# A minibinder interface on a Streptomyces acyl carrier protein

The binder covers a largely hydrophobic surface of a Streptomyces acyl carrier protein, formed by one helix, a short helical segment and neighbouring loops, with polar residues at its rim.

Target sequence: MAPYANGFETIRDLLSTHFDDVDTTMLTPHVTFESLGLDSLGLMEMLVVVHQRLGVTLSELGVDLSSELTVGDVAAALDRHIHSAQGSAEPDGAAV

Starting binder, 88 residues: SAASDADLEAAFKDLFDQIDSVLENISAAEDADADADEKEELESELMSLFQRAISFLREERRESDTEAVRRQESMIEEAFLRFLAAAR

Computed backbone of the complex, before any changes:
Amino acid sequence: MAPYANGFETIRDLLSTHFDDVDTTMLTPHVTFESLGLDSLGLMEMLVVVHQRLGVTLSELGVDLSSELTVGDVAAALDRHIHSAQGSAEPDGAAV
Amino acid sequence: SAASDADLEAAFKDLFDQIDSVLENISAAEDADADADEKEELESELMSLFQRAISFLREERRESDTEAVRRQESMIEEAFLRFLAAAR
């Protein structure tokens, strides 16, 4: 199985491992991080952890510090990063 | 009592000055077309500083949700937005 299936599962795992009070069992893409209990500081921390765990530059995410930011927004940004990497040599390393 | 209010403000100022300095270095690295490794190291340093600032402010807010704490939160939020703008 691939290490990462998609950006949504990546964010769900990150929330469940780094935020004790966040319930991720019924998570959907249109849920805002604010509705999960993350305020401005929590949102910044979440984005810092995304960068540190995944090596994704925050400019590549293209996200704003907004109370309207949804799990789906970040998941889609991560999917774009994953798909961009698929156009690299790493996914094709087995082609030889 | 906030006998340490001045100490807390001084510690925050020092941390913010470091954030501001790294933001300047990121801007200079972009202007000089530095390689990806240099830019990545600067961003990693900045993220470490943000994490320290966030942890510091969460503790202060937990103790007392004052105007001073809210101003410091706004300063960090602005610095984060400056970073996002500079990294585009």
């Amino acid at each position: 199985m691939a290490p990462y299936a998609n950006g949504f599962e990546t964010i769900r795992d990150l929330l469940s491992t780094h935020f004790d009070d966040v319930d991720t069992t019924m998570l959907t893409p249109h849920v805002t991080f604010e509705s999960l209990g993350l305020d401005s500081l929590g949102l910044m921390e979440m984005l810092v952890v995304v960068h540190q765990r995944l090596g994704v530059t925050l400019s590549e995410l293209g996200v704003d510090l907004s109370s309207e930011l949804t799990v789906g927004d970040v998941a889609a940004a991560l999917d774009r990063h994953i798909h961009s990497a698929q156009g690299s040599a790493e996914p094709d390393g087995a082609a030889v | 009592s906030a006998a340490s209010d001045a100490d807390l403000e001084a510690a925050f100022k020092d941390l913010f000055d470091q954030i501001d300095s790294v933001l300047e270095n990121i801007s200079a690295a972009e202007d000089a077309d530095a390689d990806a490794d240099e830019k990545e190291e600067l961003e990693s340093e900045l993220m470490s500083l943000f994490q320290r600032a966030i942890s510091f402010l969460r503790e202060e807010r937990r103790e007392s949700d004052t105007e001073a704490v809210r101003r410091q939160e706004s300063m960090i939020e602005e610095a984060f937005l400056r970073f996002l703008a500079a990294a585009r």

All structures and binding effects here are computed; none of these binders has been made or assayed. Each mutant is compared with the incumbent, the best design so far, and its swaps carry forward only if it takes that place. Swaps are always in the binder, whose helices 2 and 3 face the target.

## The rim near target D39 and L65

The first mutant combines R61V and E77N. Binder R61 forms a salt bridge with target D39, while E77 grazes target S40, M44 and L65. The pair is predicted to weaken affinity. N77 rests against M44, but V61 has no stable partner, and the missing salt bridge probably contributes.

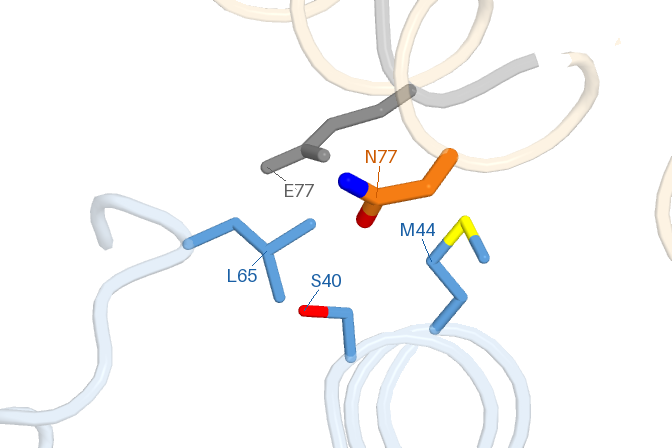
E77N near S40, M44 and L65, with the old side chain gray, the new one orange and target residues blue. Dashes in these pictures mark polar contacts in a single prediction; the text follows the consensus of the predictions, so the two can differ.

L81K replaces a helix 3 leucine lying against target L65. The computed consequence is a gain, and this mutant becomes the incumbent. K81 keeps the contact, and elsewhere binder E43 gains a hydrogen bond to target S59. Lysine may suit this edge because its hydrocarbon stem can cover L65 while its charge stays solvated.

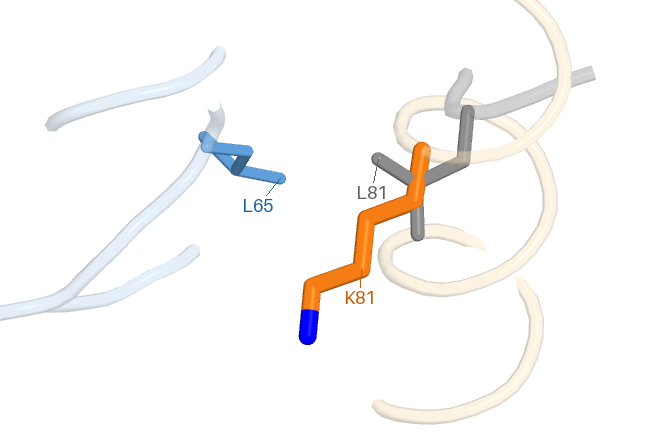
L81K beside target L65.

## The face of binder helix 2

E43R, I54V and R58H come together. Binder E43 lies along target H51, T57 and L58, hydrogen-bonding to S59 and the L58 backbone. I54 contacts target L41, M44 and E45, and R58 pairs with E45. What follows for predicted binding is severe impairment. No reliable bound arrangement emerges, perhaps because polar anchors and hydrophobic contact are disturbed at once.

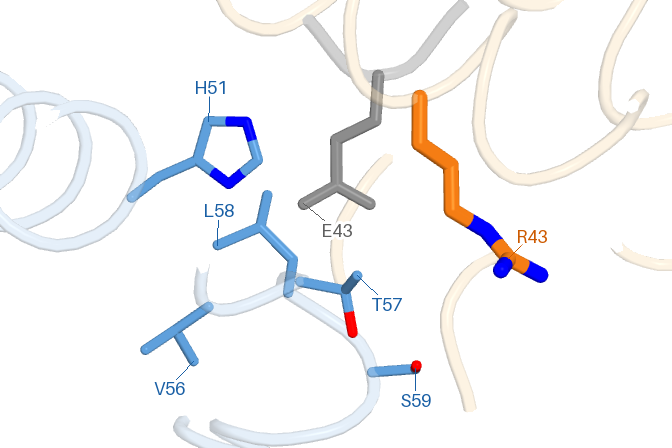
E43R with target H51, T57, L58 and S59.

M47H alters a methionine spanning target V48, H51 and L58. It lowers modelled affinity. H47 reaches T57 and hydrogen-bonds to the L58 backbone but leaves V48, while binder E43 loses some of its packing. A flexible, nonpolar chain apparently fits here better than a polar ring.

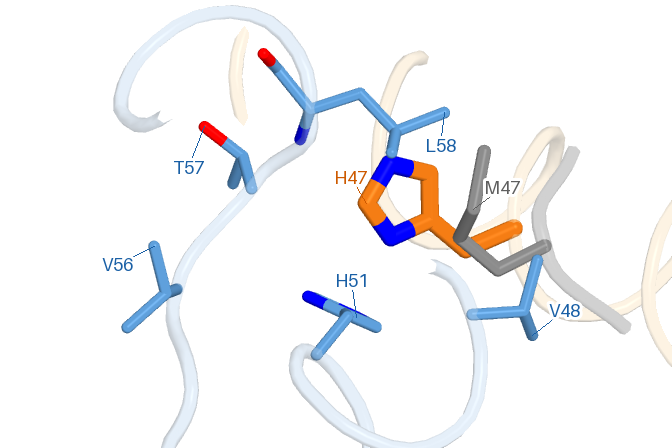
M47H among target V48, H51, T57 and L58.

I54T and R58W revisit the isoleucine over target L41, M44 and E45 and the arginine paired with E45. The predicted result is a loss. T54 retains only L41, while W58 contacts L41 and G42 and hydrogen-bonds to E45. The ring's new contacts seem not to repay the lost salt bridge and reduced cover of M44.

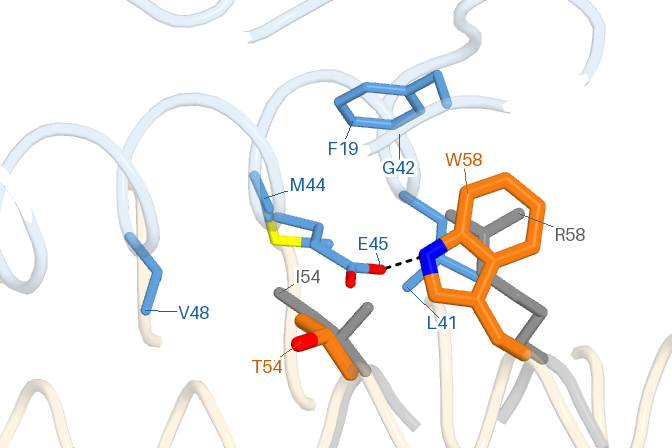
R58W and I54T around target L41, G42, M44 and E45.

## Around target L41 and M44

The binder is next changed by F50Y and E73T. F50 only brushes target V48, and E73 sits against target L41. Binding is predicted to strengthen, giving a new incumbent. Y50 now meets M44, and T73 stays on L41. Added cover of M44, or removal of a charge near acidic D39, could be responsible; neither swap is tried alone.

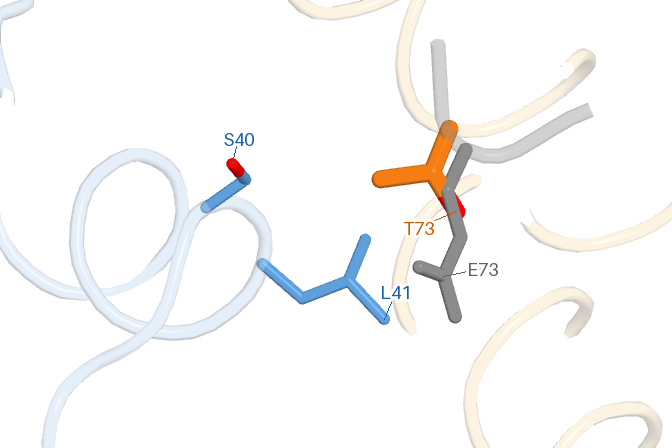
E73T beside target S40 and L41.

E43S, T73Y and F80R replace, respectively, the glutamate hydrogen-bonded to target H51, L58 and S59, the threonine on L41, and the phenylalanine against M44, L47 and L65. Predicted affinity falls sharply. The mutant cannot be placed on the target with confidence. A charge in the hydrophobic centre and a shortened polar anchor are both plausible causes.

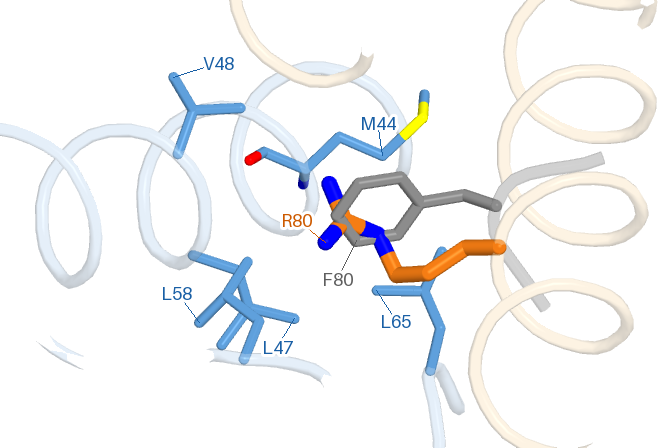
F80R, overlaid on the earlier design's pose, with target M44, L47, V48, L58 and L65.

F80L alone changes the same ring, which contacts target M44, L47 and L65. The computed effect on binding is a large loss. L80 keeps M44 and L65 but no longer reaches L47, and binder Y50 comes off M44. With these neighbours, the smaller side chain probably leaves the centre underfilled.

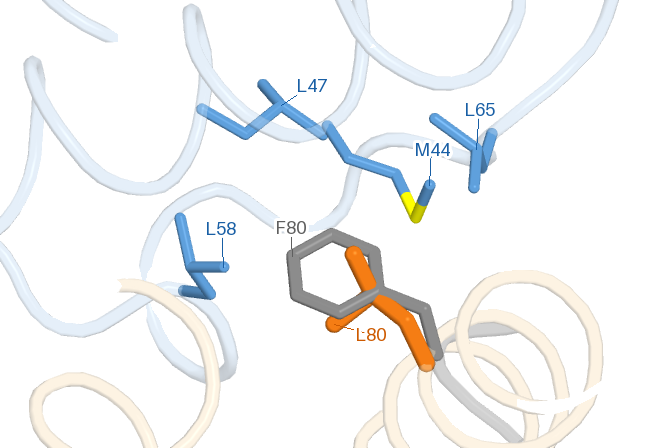
F80L facing target M44, L47, L58 and L65.

## The edge from target H51 to L65

E40R and E43R reverse two charges. Binder E40 scarcely reaches target T57, whereas E43 hydrogen-bonds to H51, L58 and S59. Modelled binding is strongly impaired. R40 finds no lasting partner, and R43 merely skims H51 and T57. Arginine cannot accept hydrogen bonds as a carboxylate does, which likely matters at position 43.

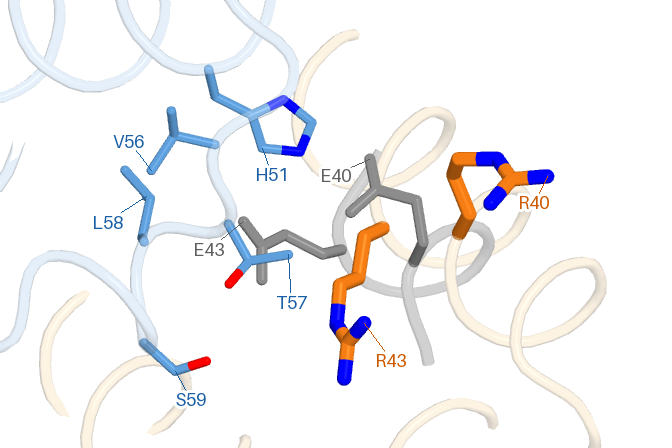
E43R and E40R near target H51, T57, L58 and S59.

E43A, S44D and R58K alter that same glutamate, a serine in marginal contact with target H51, and the arginine touching target L41 and E45. Together they reduce predicted affinity. D44 hydrogen-bonds to H51 and K58 preserves the salt bridge, but A43 gives up the bonds to L58 and S59. The relocated carboxylate appears to be an incomplete substitute.

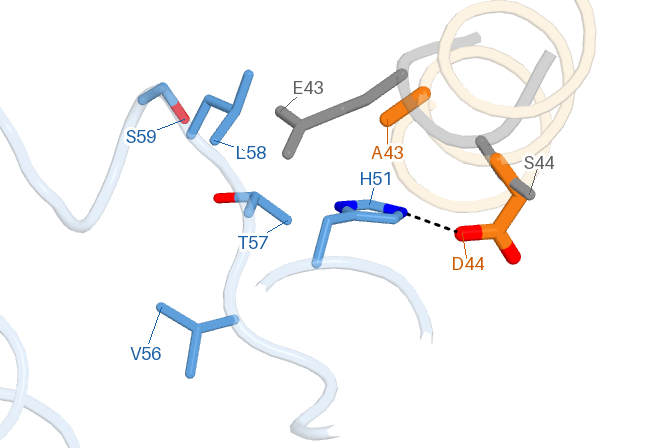
E43A and S44D alongside target H51, T57, L58 and S59.

E77M, F83K and L84F all lie in helix 3. E77 hydrogen-bonds to target S40 and touches M44, F83 covers L58 and S59, and L84 contacts L58 and L65. The predicted outcome is a large loss. M77 meets S40, M44 and L65, and F84 trades L65 for V63, but K83 disengages. Binder E43 also loses its bonds to L58 and S59, suggesting that this whole edge loosens.

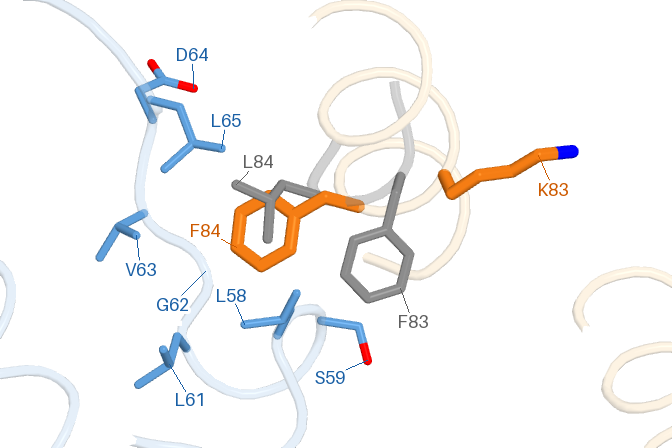
L84F and F83K near target L58, S59, V63 and L65.

## The flanks of the hydrophobic patch

R61M removes the arginine paired with target D39. Binding is expected to suffer. M61 settles against target L41 instead. With no other contact changes evident, the salt bridge seems worth more than this extra nonpolar contact.

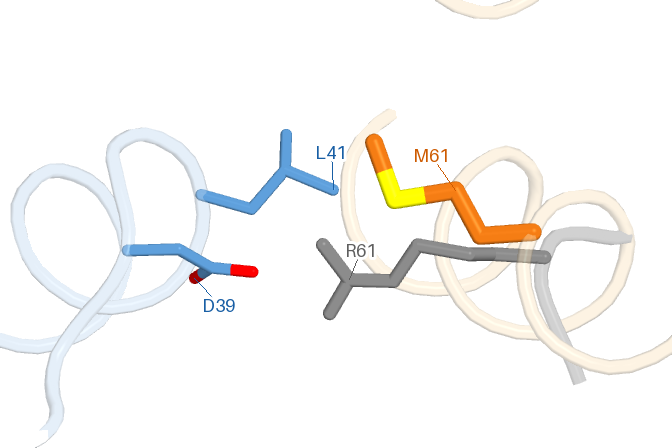
R61M with target D39 and L41.

T73W enlarges the threonine resting on target L41. It weakens predicted affinity. W73 keeps L41, reaches D39 and hydrogen-bonds to S40, yet binder Y50, R58 and F83 lose their contacts with target M44, L41 and S59, respectively. The bulky ring may shift the binder enough to cost more than it adds.

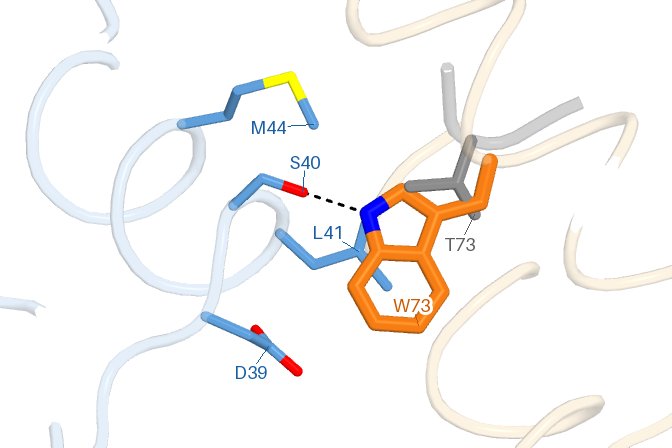
T73W against target D39, S40, L41 and M44.

K81G strips away the side chain lying on target L65. The modelled consequence for binding is a loss. G81 hardly reaches L65, and binder Y50 leaves target M44. Lost packing and glycine's poor helix propensity could both contribute.

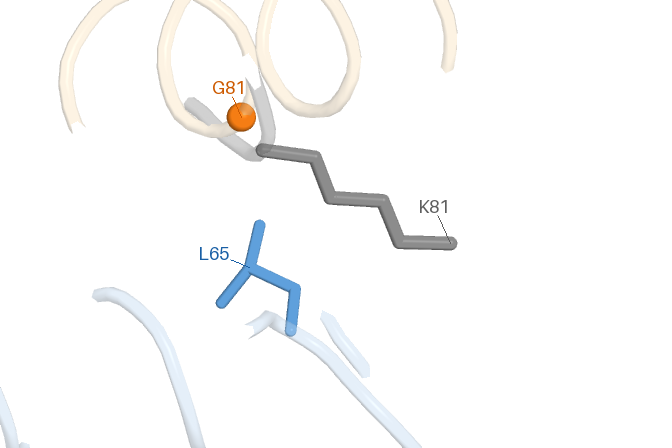
K81G next to target L65.

Y50S shortens the tyrosine that contacts target M44. What follows is weaker predicted binding. S50 makes only a glancing contact with V48, and binder E43 and F83 both lose interactions with target S59. The ring probably helps seat the binder as well as covering M44.

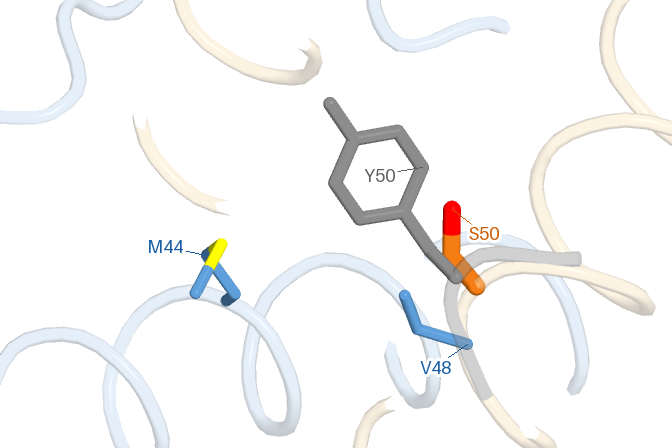
Y50S near target M44 and V48.

## The inward faces of binder helices 2 and 3

E43A, M47A and Q51S trim helix 2. Binder E43 bonds to target H51, L58 and S59, M47 spans V48, H51 and L58, and binder Q51 hydrogen-bonds to target Q52. Computed affinity drops steeply. A43 offers only a backbone hydrogen bond to H51, A47 touches H51 alone, and S51 brushes V48 and Q52. The short side chains likely leave too little to grip this end of the site.

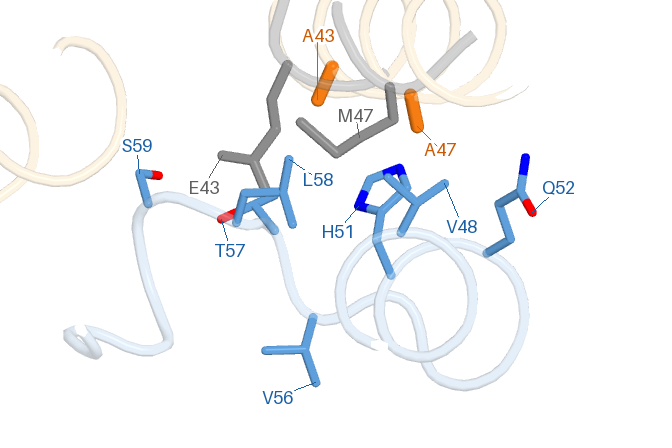
E43A and M47A opposite target V48, H51, L58 and S59.

E40R, E77F and F80L are combined. Binder E40 grazes target T57, E77 bonds to S40 and touches M44, and F80 contacts M44, L47 and L65. The predicted consequence is a gain, and the mutant becomes the incumbent. R40 has no consistent partner, L80 retains M44 and L65, and F77 spreads across S40, L43, M44 and L65. Since F80L alone is strongly unfavorable, the new ring at 77 plausibly compensates, although its effect is not separated from that of E40R.

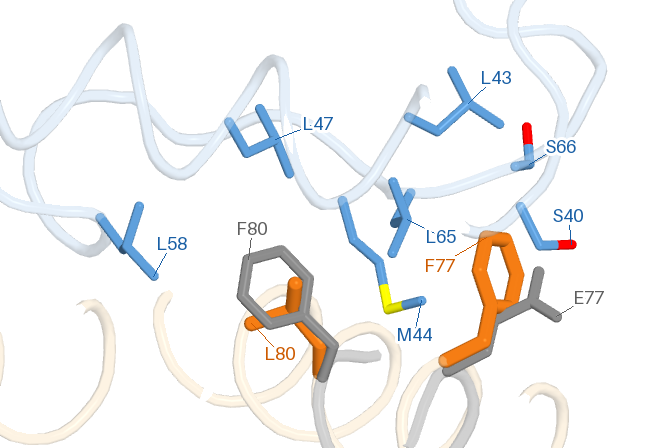
E77F and F80L over target S40, L43, M44, L47 and L65.

## The whole interface

This last incumbent is the best design overall, carrying E40R, F50Y, E73T, E77F, F80L and L81K. Its interface is modelled with confidence, and it is predicted to bind far better than the starting binder.

Final sequence: SAASDADLEAAFKDLFDQIDSVLENISAAEDADADADEKRELESELMSLYQRAISFLREERRESDTEAVRRQTSMIFEALKRFLAAAR

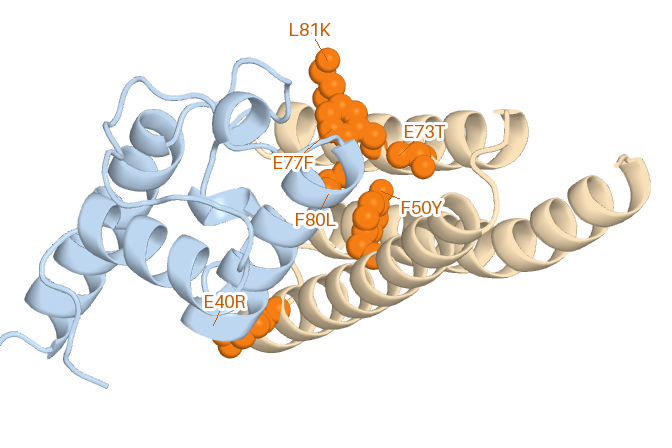
The final complex, with the target pale blue, the binder pale orange and side chains differing from the start as orange spheres.

The predictions favor a filled hydrophobic centre held by polar contacts at both ends. Target L41, M44 and L65 call for nonpolar cover, supplied by binder I54, L57, I76 and an aromatic ring at 77 or 80, with tyrosine at 50 also meeting M44. Binder M47, F83 and L84 extend that cover to target L58. At the margins, compact threonine suits position 73 and lysine suits 81.

The favored polar contacts are arginine at 61 for target D39, a positive side chain at 58 for E45, and glutamate at 43 for S59 and the L58 backbone. Every mutant replacing E43 fares worse, though each carries other swaps too. The models argue against trading salt bridges for nonpolar contact, placing histidine at 47 or tryptophan at 73, and shrinking positions 50, 80 or 81 without compensation.